# Fitting an antibody to an archaeal pectin degradation protein

On one strand of an archaeal pectin degradation protein, a single glutamate meets three antibody side chains at once: a lysine, a serine and an arginine. That protein is our target, and the binder is an antibody Fv. All structures and binding effects here come from computer prediction rather than measurement.

Target: MNVTEWDDPDRIDDLPGGERRVLAATDELMLVHYSLEAGAEGEPHAHDETTQATFVIEGALELRGERSRTLEAGDSYVVPPGTVHGVRALEPCRVIDAFTPPLGAYTSE

Starting antibody: VH: QVQLVQSGAEVKKPGASVKVSCKAFGYTFTGYPLHWVRQAPGQGLEWVGWIKPKRGSTRYAQKFQGRVTMTRDTSISTAYMELSRLRSDDTAVYYCARLPTSTDDSDDSWGQGTMVTVSS VL: DIQMTQSPSSVSASVGDRVTIACQASQYINEYLNWYQQRPGKAPQLLIYKADSLESGVPSRFSGSGSGTDFTLTINSLQPEDFATYYCQQFFVFPLTFGGGTKLEIK

The two are predicted to dock like this:
Amino acid sequence: MNVTEWDDPDRIDDLPGGERRVLAATDELMLVHYSLEAGAEGEPHAHDETTQATFVIEGALELRGERSRTLEAGDSYVVPPGTVHGVRALEPCRVIDAFTPPLGAYTSE
Amino acid sequence: QVQLVQSGAEVKKPGASVKVSCKAFGYTFTGYPLHWVRQAPGQGLEWVGWIKPKRGSTRYAQKFQGRVTMTRDTSISTAYMELSRLRSDDTAVYYCARLPTSTDDSDDSWGQGTMVTVSS
Amino acid sequence: DIQMTQSPSSVSASVGDRVTIACQASQYINEYLNWYQQRPGKAPQLLIYKADSLESGVPSRFSGSGSGTDFTLTINSLQPEDFATYYCQQFFVFPLTFGGGTKLEIK
């Protein structure tokens, strides 16, 4: 059982308009927290082999992809492998992403 | 086709409250946010806030925080905006609207507007 | 909040003229800007979506351009039905904000 305390994350990355905090992870599943400033956005992208689930903790987040939706605290979505998606923060946001299998770029191994 | 039909004009005294209704037709009411926008006579447009009808979650412009309440009744596809402690500078036409606020959705539809006059 | 500044506040022009309306954001908004037309006594109506995309049914004499903070709406060959007020509106972040409007009067 891998436990990660908030103050002792596996990794913290600064992003344009935000912060990525890699939390608990195994070879099969990874949890990542994002803090996003209002206006933060990234290029739409797809994950070749990874399923992503996202939960919105706080704020208003536009999900871009097949059909654009504005999500709020308590909302969630799942992105299958190969599905193009992106997000845009309409206000300061906090979200949790789960990736299975983990994204190689985010691992410390 | 999408249609938004609002309640009729209101005349109020300072300090009172007003509640404007907006009934939706021609689309799934719970599937899209509904915005409220006002326009004082001879003036520009001002965003008041929005409601997401499925769960009733709201966002208000800071200027209206504490004085505006947006609600809905999903059984009759109707949204409401209530503005309290009215002042003369709240005199305006109030619109409900579906606005094109996402990067891949250009749909817009506006109600006919509801004139609210606040005078002593 | 992002302030949207339109210029000019009013313009008088003749049928057939080319009219340009400017809109400036107080901070970066990418391309997330809409243009609306409001005829007297009517609700606003979308003309241009996301800086440069013409809404269905809008005549091709209307065009939009710009990104970042500076945007323009252009009407080529002005027609009598173009007498209206024009508003820009950003949807980059909450709260949504509108420009002060540009009133177009036909000489």

With each chain numbered sequentially, that glutamate is target E72. The heavy chain also reaches target E62, D75 and E91, while the light chain covers target E41, R88 and L90. Each variant is made from the running best, initially the starting antibody.

1. Heavy-chain T103E comes with light-chain V93I. The threonine hydrogen-bonds to target E62 and rests against R64, and the valine touches target A38 and L90. The variant is a comparable predicted hit to the running best, and neither mutation is kept. Glutamate trades the E62 bonds for a salt bridge to R64, perhaps an even exchange, while isoleucine keeps valine's partners.

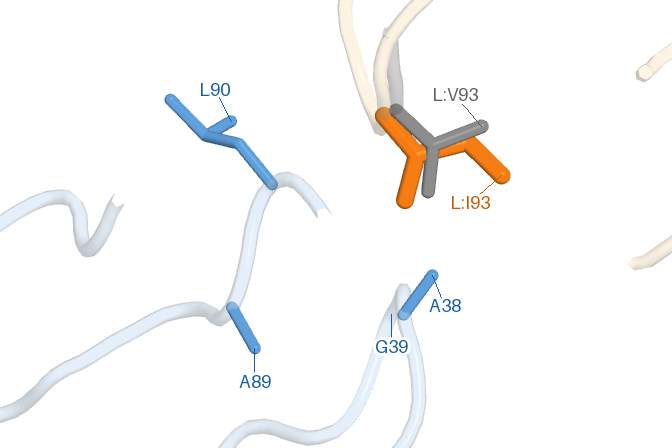
Light-chain V93I near target A38 and L90, with the old side chain gray, the new one orange and target residues blue. In every panel, a dashed line is a polar contact in that particular model; the text goes by what most predictions agree on, which may be fewer bonds.

2. Heavy-chain Y32D/S102T changes two residues that only graze the target, the tyrosine at R67 and the serine at E62, S68 and R88. The pair strengthens predicted binding and becomes the running best. Aspartate forms a salt bridge with target R67, and threonine, one methyl group larger, settles against E62 and S68. Either could account for the gain.

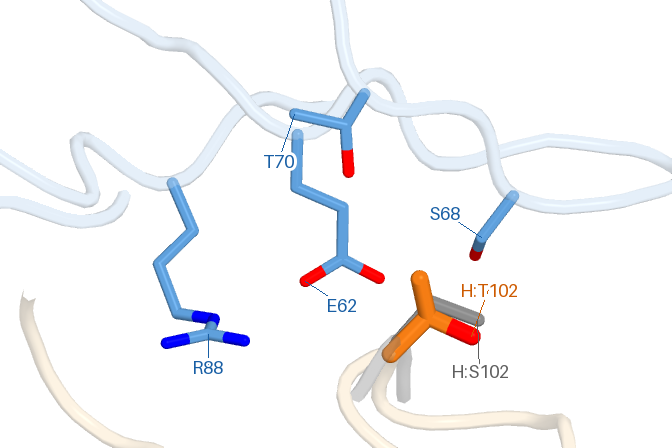
Heavy-chain S102T beside target E62, S68 and R88.

3. Light-chain F94N replaces a ring lying against target A60 and L90. The modelled complex is tighter, and the mutation is carried forward. Asparagine preserves the backbone hydrogen bond to target L90 and adds a hydrogen bond to E91. Engaging E91 may outweigh the lost packing.

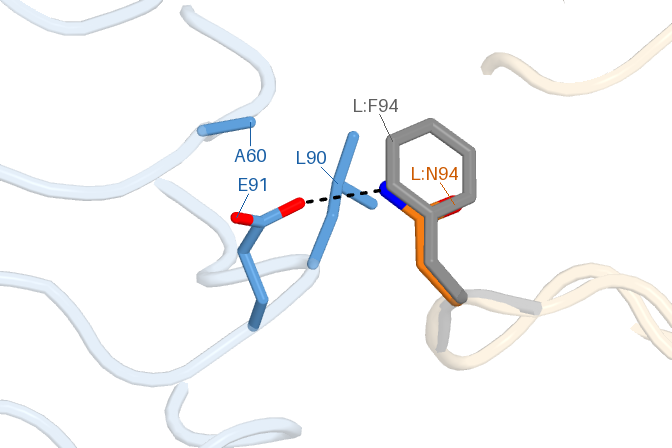
Light-chain F94N with target A60, L90 and E91.

4. Heavy-chain D104L joins light-chain N94P. The aspartate hydrogen-bonds to target S68, and the asparagine to target L90 and E91. Per the model, the pair lowers affinity sharply, so it is dropped. Leucine touches target R64, R67 and S68, and proline touches L90, but the hydrogen bonds are gone. Proline has no backbone NH to donate, which is probably part of the cost.

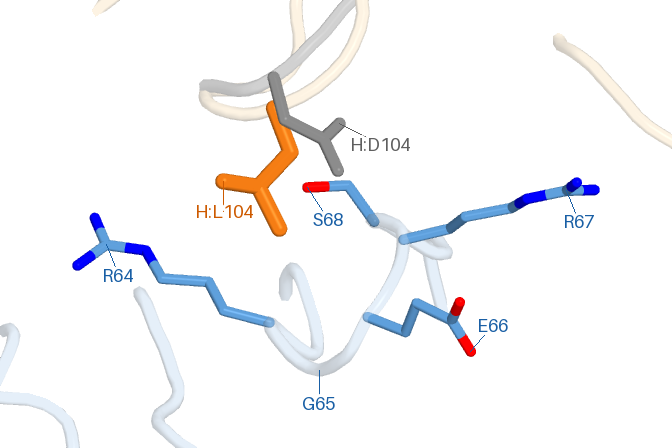
Heavy-chain D104L beside target R64 through S68.

5. Heavy-chain D32L/K52R comes with light-chain F92N. By now the aspartate has no stable contact. The lysine bonds to target T70, E72 and D75, and the phenylalanine meets target G39 and R88. The variant is a far weaker predicted hit than the running best. It cannot be placed reliably on the target, so contacts offer no explanation.

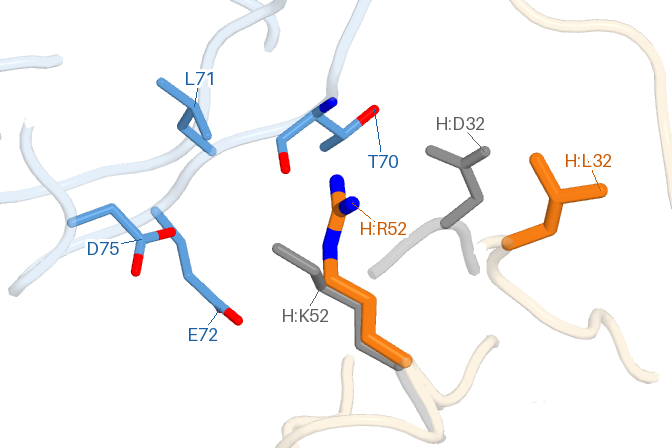
Heavy-chain D32L/K52R laid onto the earlier pose, with target T70, E72 and D75.

6. Heavy-chain T102R/D104R alters two residues that contact target S68 and sit close to E62. The pair greatly weakens predicted binding and is set aside. No dependable binding geometry emerges. Arginine looks attractive near a glutamate, but two long, positive side chains may crowd the site or repel target R67 and R88.

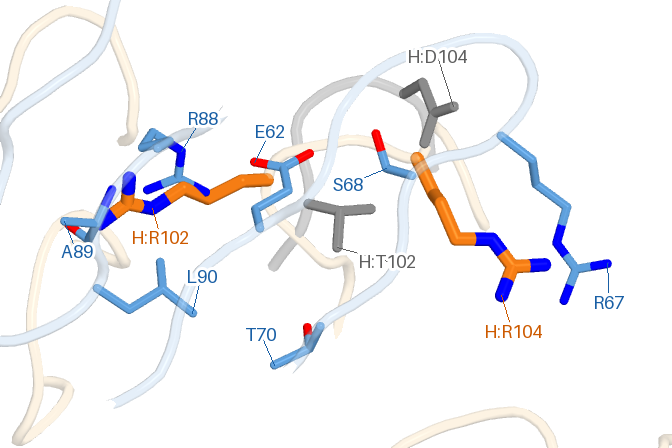
Heavy-chain T102R/D104R overlaid on the earlier pose, with target E62, R67, S68 and R88.

7. Heavy-chain R55K/T102F is paired with light-chain N94K. On the target, the arginine bridges E72 and D75, the threonine touches E62 and S68, and the asparagine bonds to L90 and E91. The predicted complex is much weaker, and the running best stands. With the antibody's placement uncertain, no single mutation can be blamed.

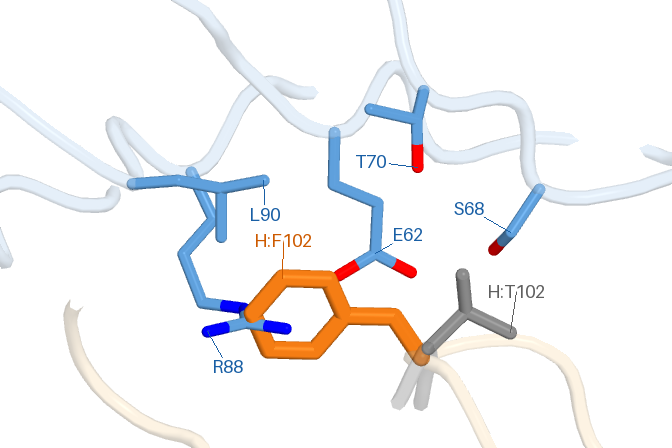
Heavy-chain T102F laid onto the earlier pose, near target E62, S68 and T70.

8. Heavy-chain T102Y/D104L replaces the threonine against target E62 and S68 and the aspartate bonded to S68. Per the model, this probably lowers affinity, and it is not kept. Tyrosine reaches further, to target R69 and T70, and hydrogen-bonds to T70, while leucine touches only R67. Losing the S68 bonds may cost more than the ring adds.

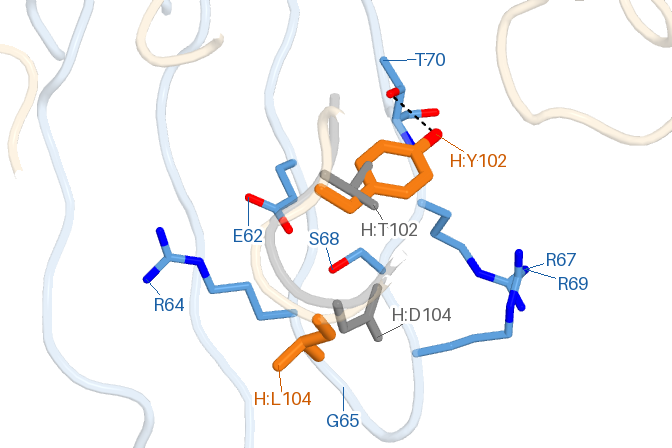
Heavy-chain T102Y/D104L with target E62 and R67 through T70.

9. Heavy-chain K52Y/R55Y swaps out two residues that each form salt bridges with target E72 and D75. The result is a much weaker predicted hit than the running best, with no trustworthy bound structure. Neutral tyrosines cannot pair charges with this acidic patch, a likely reason for the loss.

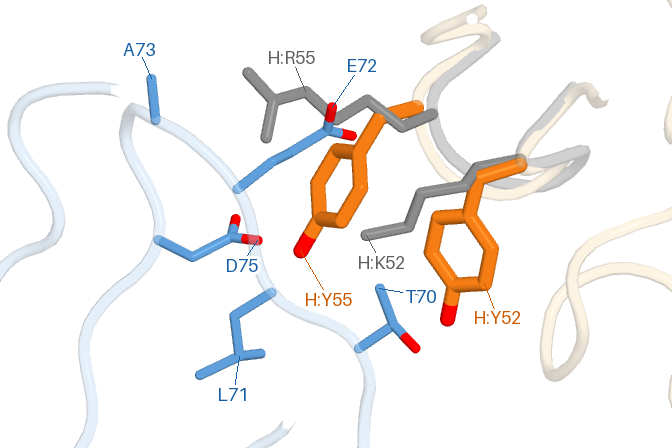
Heavy-chain K52Y/R55Y overlaid on the earlier pose, beside target E72 and D75.

10. Heavy-chain R55Y/R59E changes two arginines that share target E72, the first also pairing with D75 and the second with E91. These mutations weaken computed binding severely and are discarded. Tyrosine only brushes target D75, and the new glutamate presses against E91. Lost salt bridges and like-charge repulsion probably both contribute.

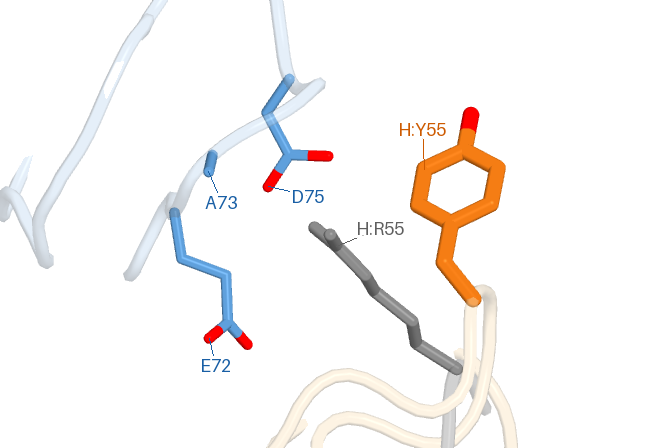
Heavy-chain R55Y with target E72, A73 and D75.

11. Heavy-chain T103L accompanies light-chain V93I/N94F. The threonine hydrogen-bonds to target E62 and R64, the valine touches A38, and the asparagine bonds to L90 and E91. The modelled complex is far weaker, so nothing carries forward. Leucine rests on target R64 and both light-chain residues on L90, but the hydrogen bonds to E62, R64 and E91 disappear. Phenylalanine already ranked below asparagine in variant 3, and leucine may add to that penalty.

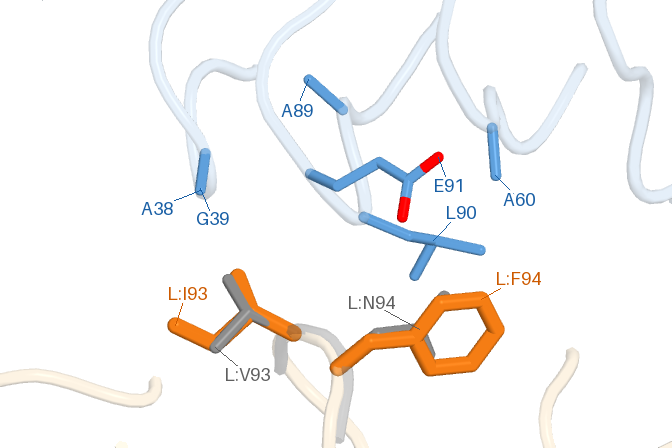
Light-chain V93I/N94F near target A38, A60, L90 and E91.

12. Heavy-chain P33F/D104Q comes with light-chain N94W. The proline skims target T70, the aspartate bonds to S68 close to acidic E62, and the asparagine bonds to L90 and E91. Per the model, the trio probably boosts affinity, and it becomes the running best. Phenylalanine leans on target T70. Glutamine keeps the S68 bonds, adds one to the G65 backbone and lies along R64 and R67. Tryptophan covers target A60, T70, L90 and E91 with the L90 backbone bond intact. Fuller packing and less charge repulsion are plausible causes, though the mutations share the credit.

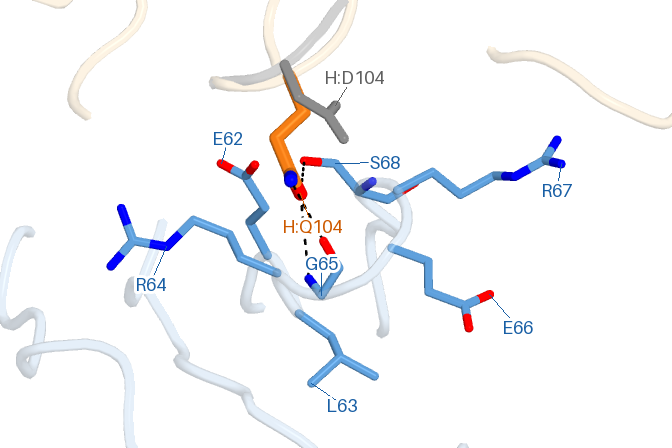
Heavy-chain D104Q beside target E62 through S68.

13. Heavy-chain T102S joins light-chain Y32T. The threonine touches target E62 and S68, while the tyrosine hydrogen-bonds to target E41 and R64 and lies against E41 and R88. The pair weakens predicted binding greatly and is dropped. Serine finds a hydrogen bond to S68, but the light-chain threonine hardly reaches R88. The missing ring is a likely cause, although the serine may matter too.

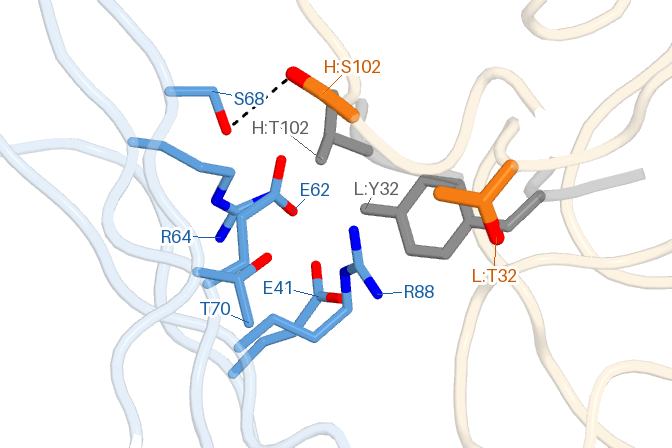
Heavy-chain T102S and light-chain Y32T with target E41, E62, S68 and R88.

14. Light-chain Y32K changes only that tyrosine, the partner of target E41, R64 and R88. The computed complex is much weaker, so tyrosine stays. Lysine gains a salt bridge to E41 but puts positive charge beside R88, and heavy-chain T102 loses its packing. A neutral, polar ring seems better suited to this patch of mixed charges.

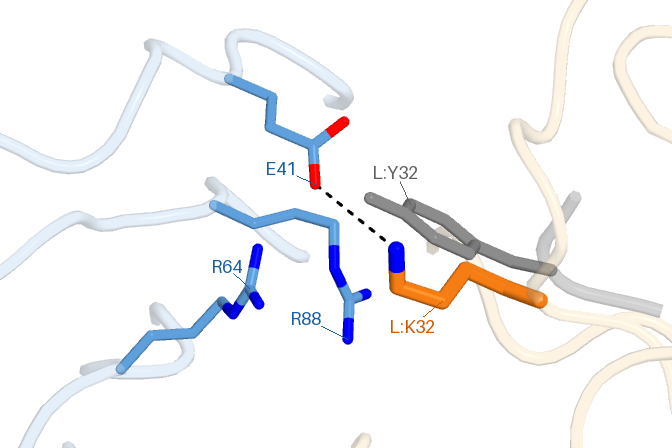
Light-chain Y32K among target E41, R64 and R88.

15. Heavy-chain S57R replaces the serine hydrogen-bonded to target E72. The variant is a weaker predicted hit than the running best. The new arginine forms a salt bridge with E72, but heavy-chain R55 loses its own, suggesting that the two compete for one glutamate.

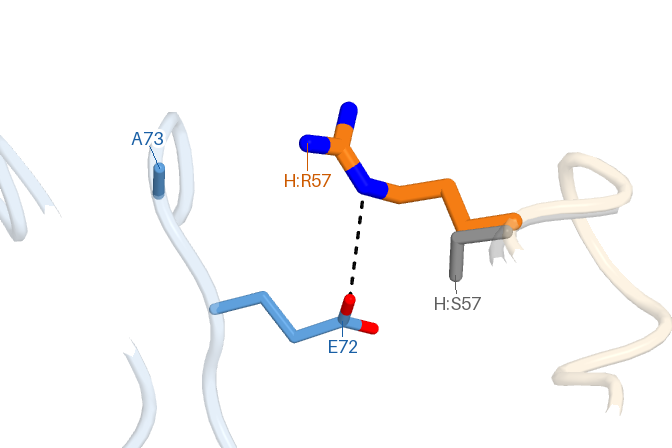
Heavy-chain S57R beside target E72 and A73.

The best design overall is variant 12, which differs from the start by heavy-chain Y32D/P33F/S102T/D104Q and light-chain F94W. Its predicted binding is far better than the starting antibody's, and its interface is modelled with confidence.

Final antibody: VH: QVQLVQSGAEVKKPGASVKVSCKAFGYTFTGDFLHWVRQAPGQGLEWVGWIKPKRGSTRYAQKFQGRVTMTRDTSISTAYMELSRLRSDDTAVYYCARLPTTTQDSDDSWGQGTMVTVSS VL: DIQMTQSPSSVSASVGDRVTIACQASQYINEYLNWYQQRPGKAPQLLIYKADSLESGVPSRFSGSGSGTDFTLTINSLQPEDFATYYCQQFFVWPLTFGGGTKLEIK

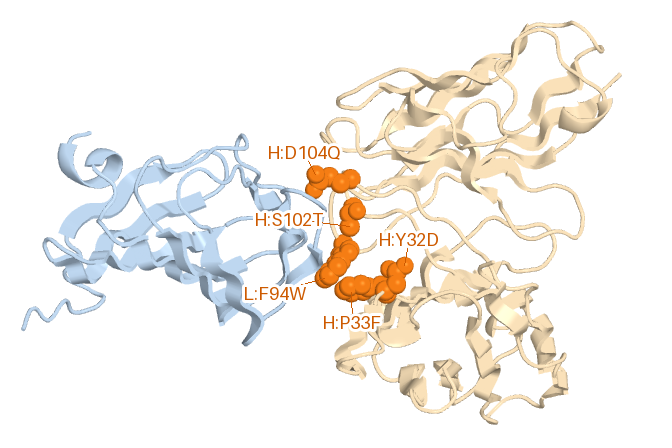
The final complex, with the target pale blue, the antibody pale orange and side chains that differ from the start as orange spheres.

So what does this target want? At its acidic E72, D75 and E91, the predictions favor positive heavy-chain K52, R55 and R59, with a small hydrogen-bonding serine at 57. Along target E62 to T70, they favor compact threonines at heavy-chain 102 and 103 and a neutral hydrogen-bonding glutamine at 104. That glutamine succeeds in combination with aromatic heavy-chain F33 and light-chain W94. The favored residues at light-chain 94 keep the backbone bond to target L90 and also reach E91, while light-chain 32 does best as a tyrosine between target E41 and R88.

The predictions argue against removing the charges that face the acidic patch, crowding another arginine onto target E72, or putting lysine beside target R88. They also disfavor variants with leucine at heavy-chain 103 or 104, bulky residues at heavy-chain 102, or proline at light-chain 94, though each of those appears only alongside other mutations.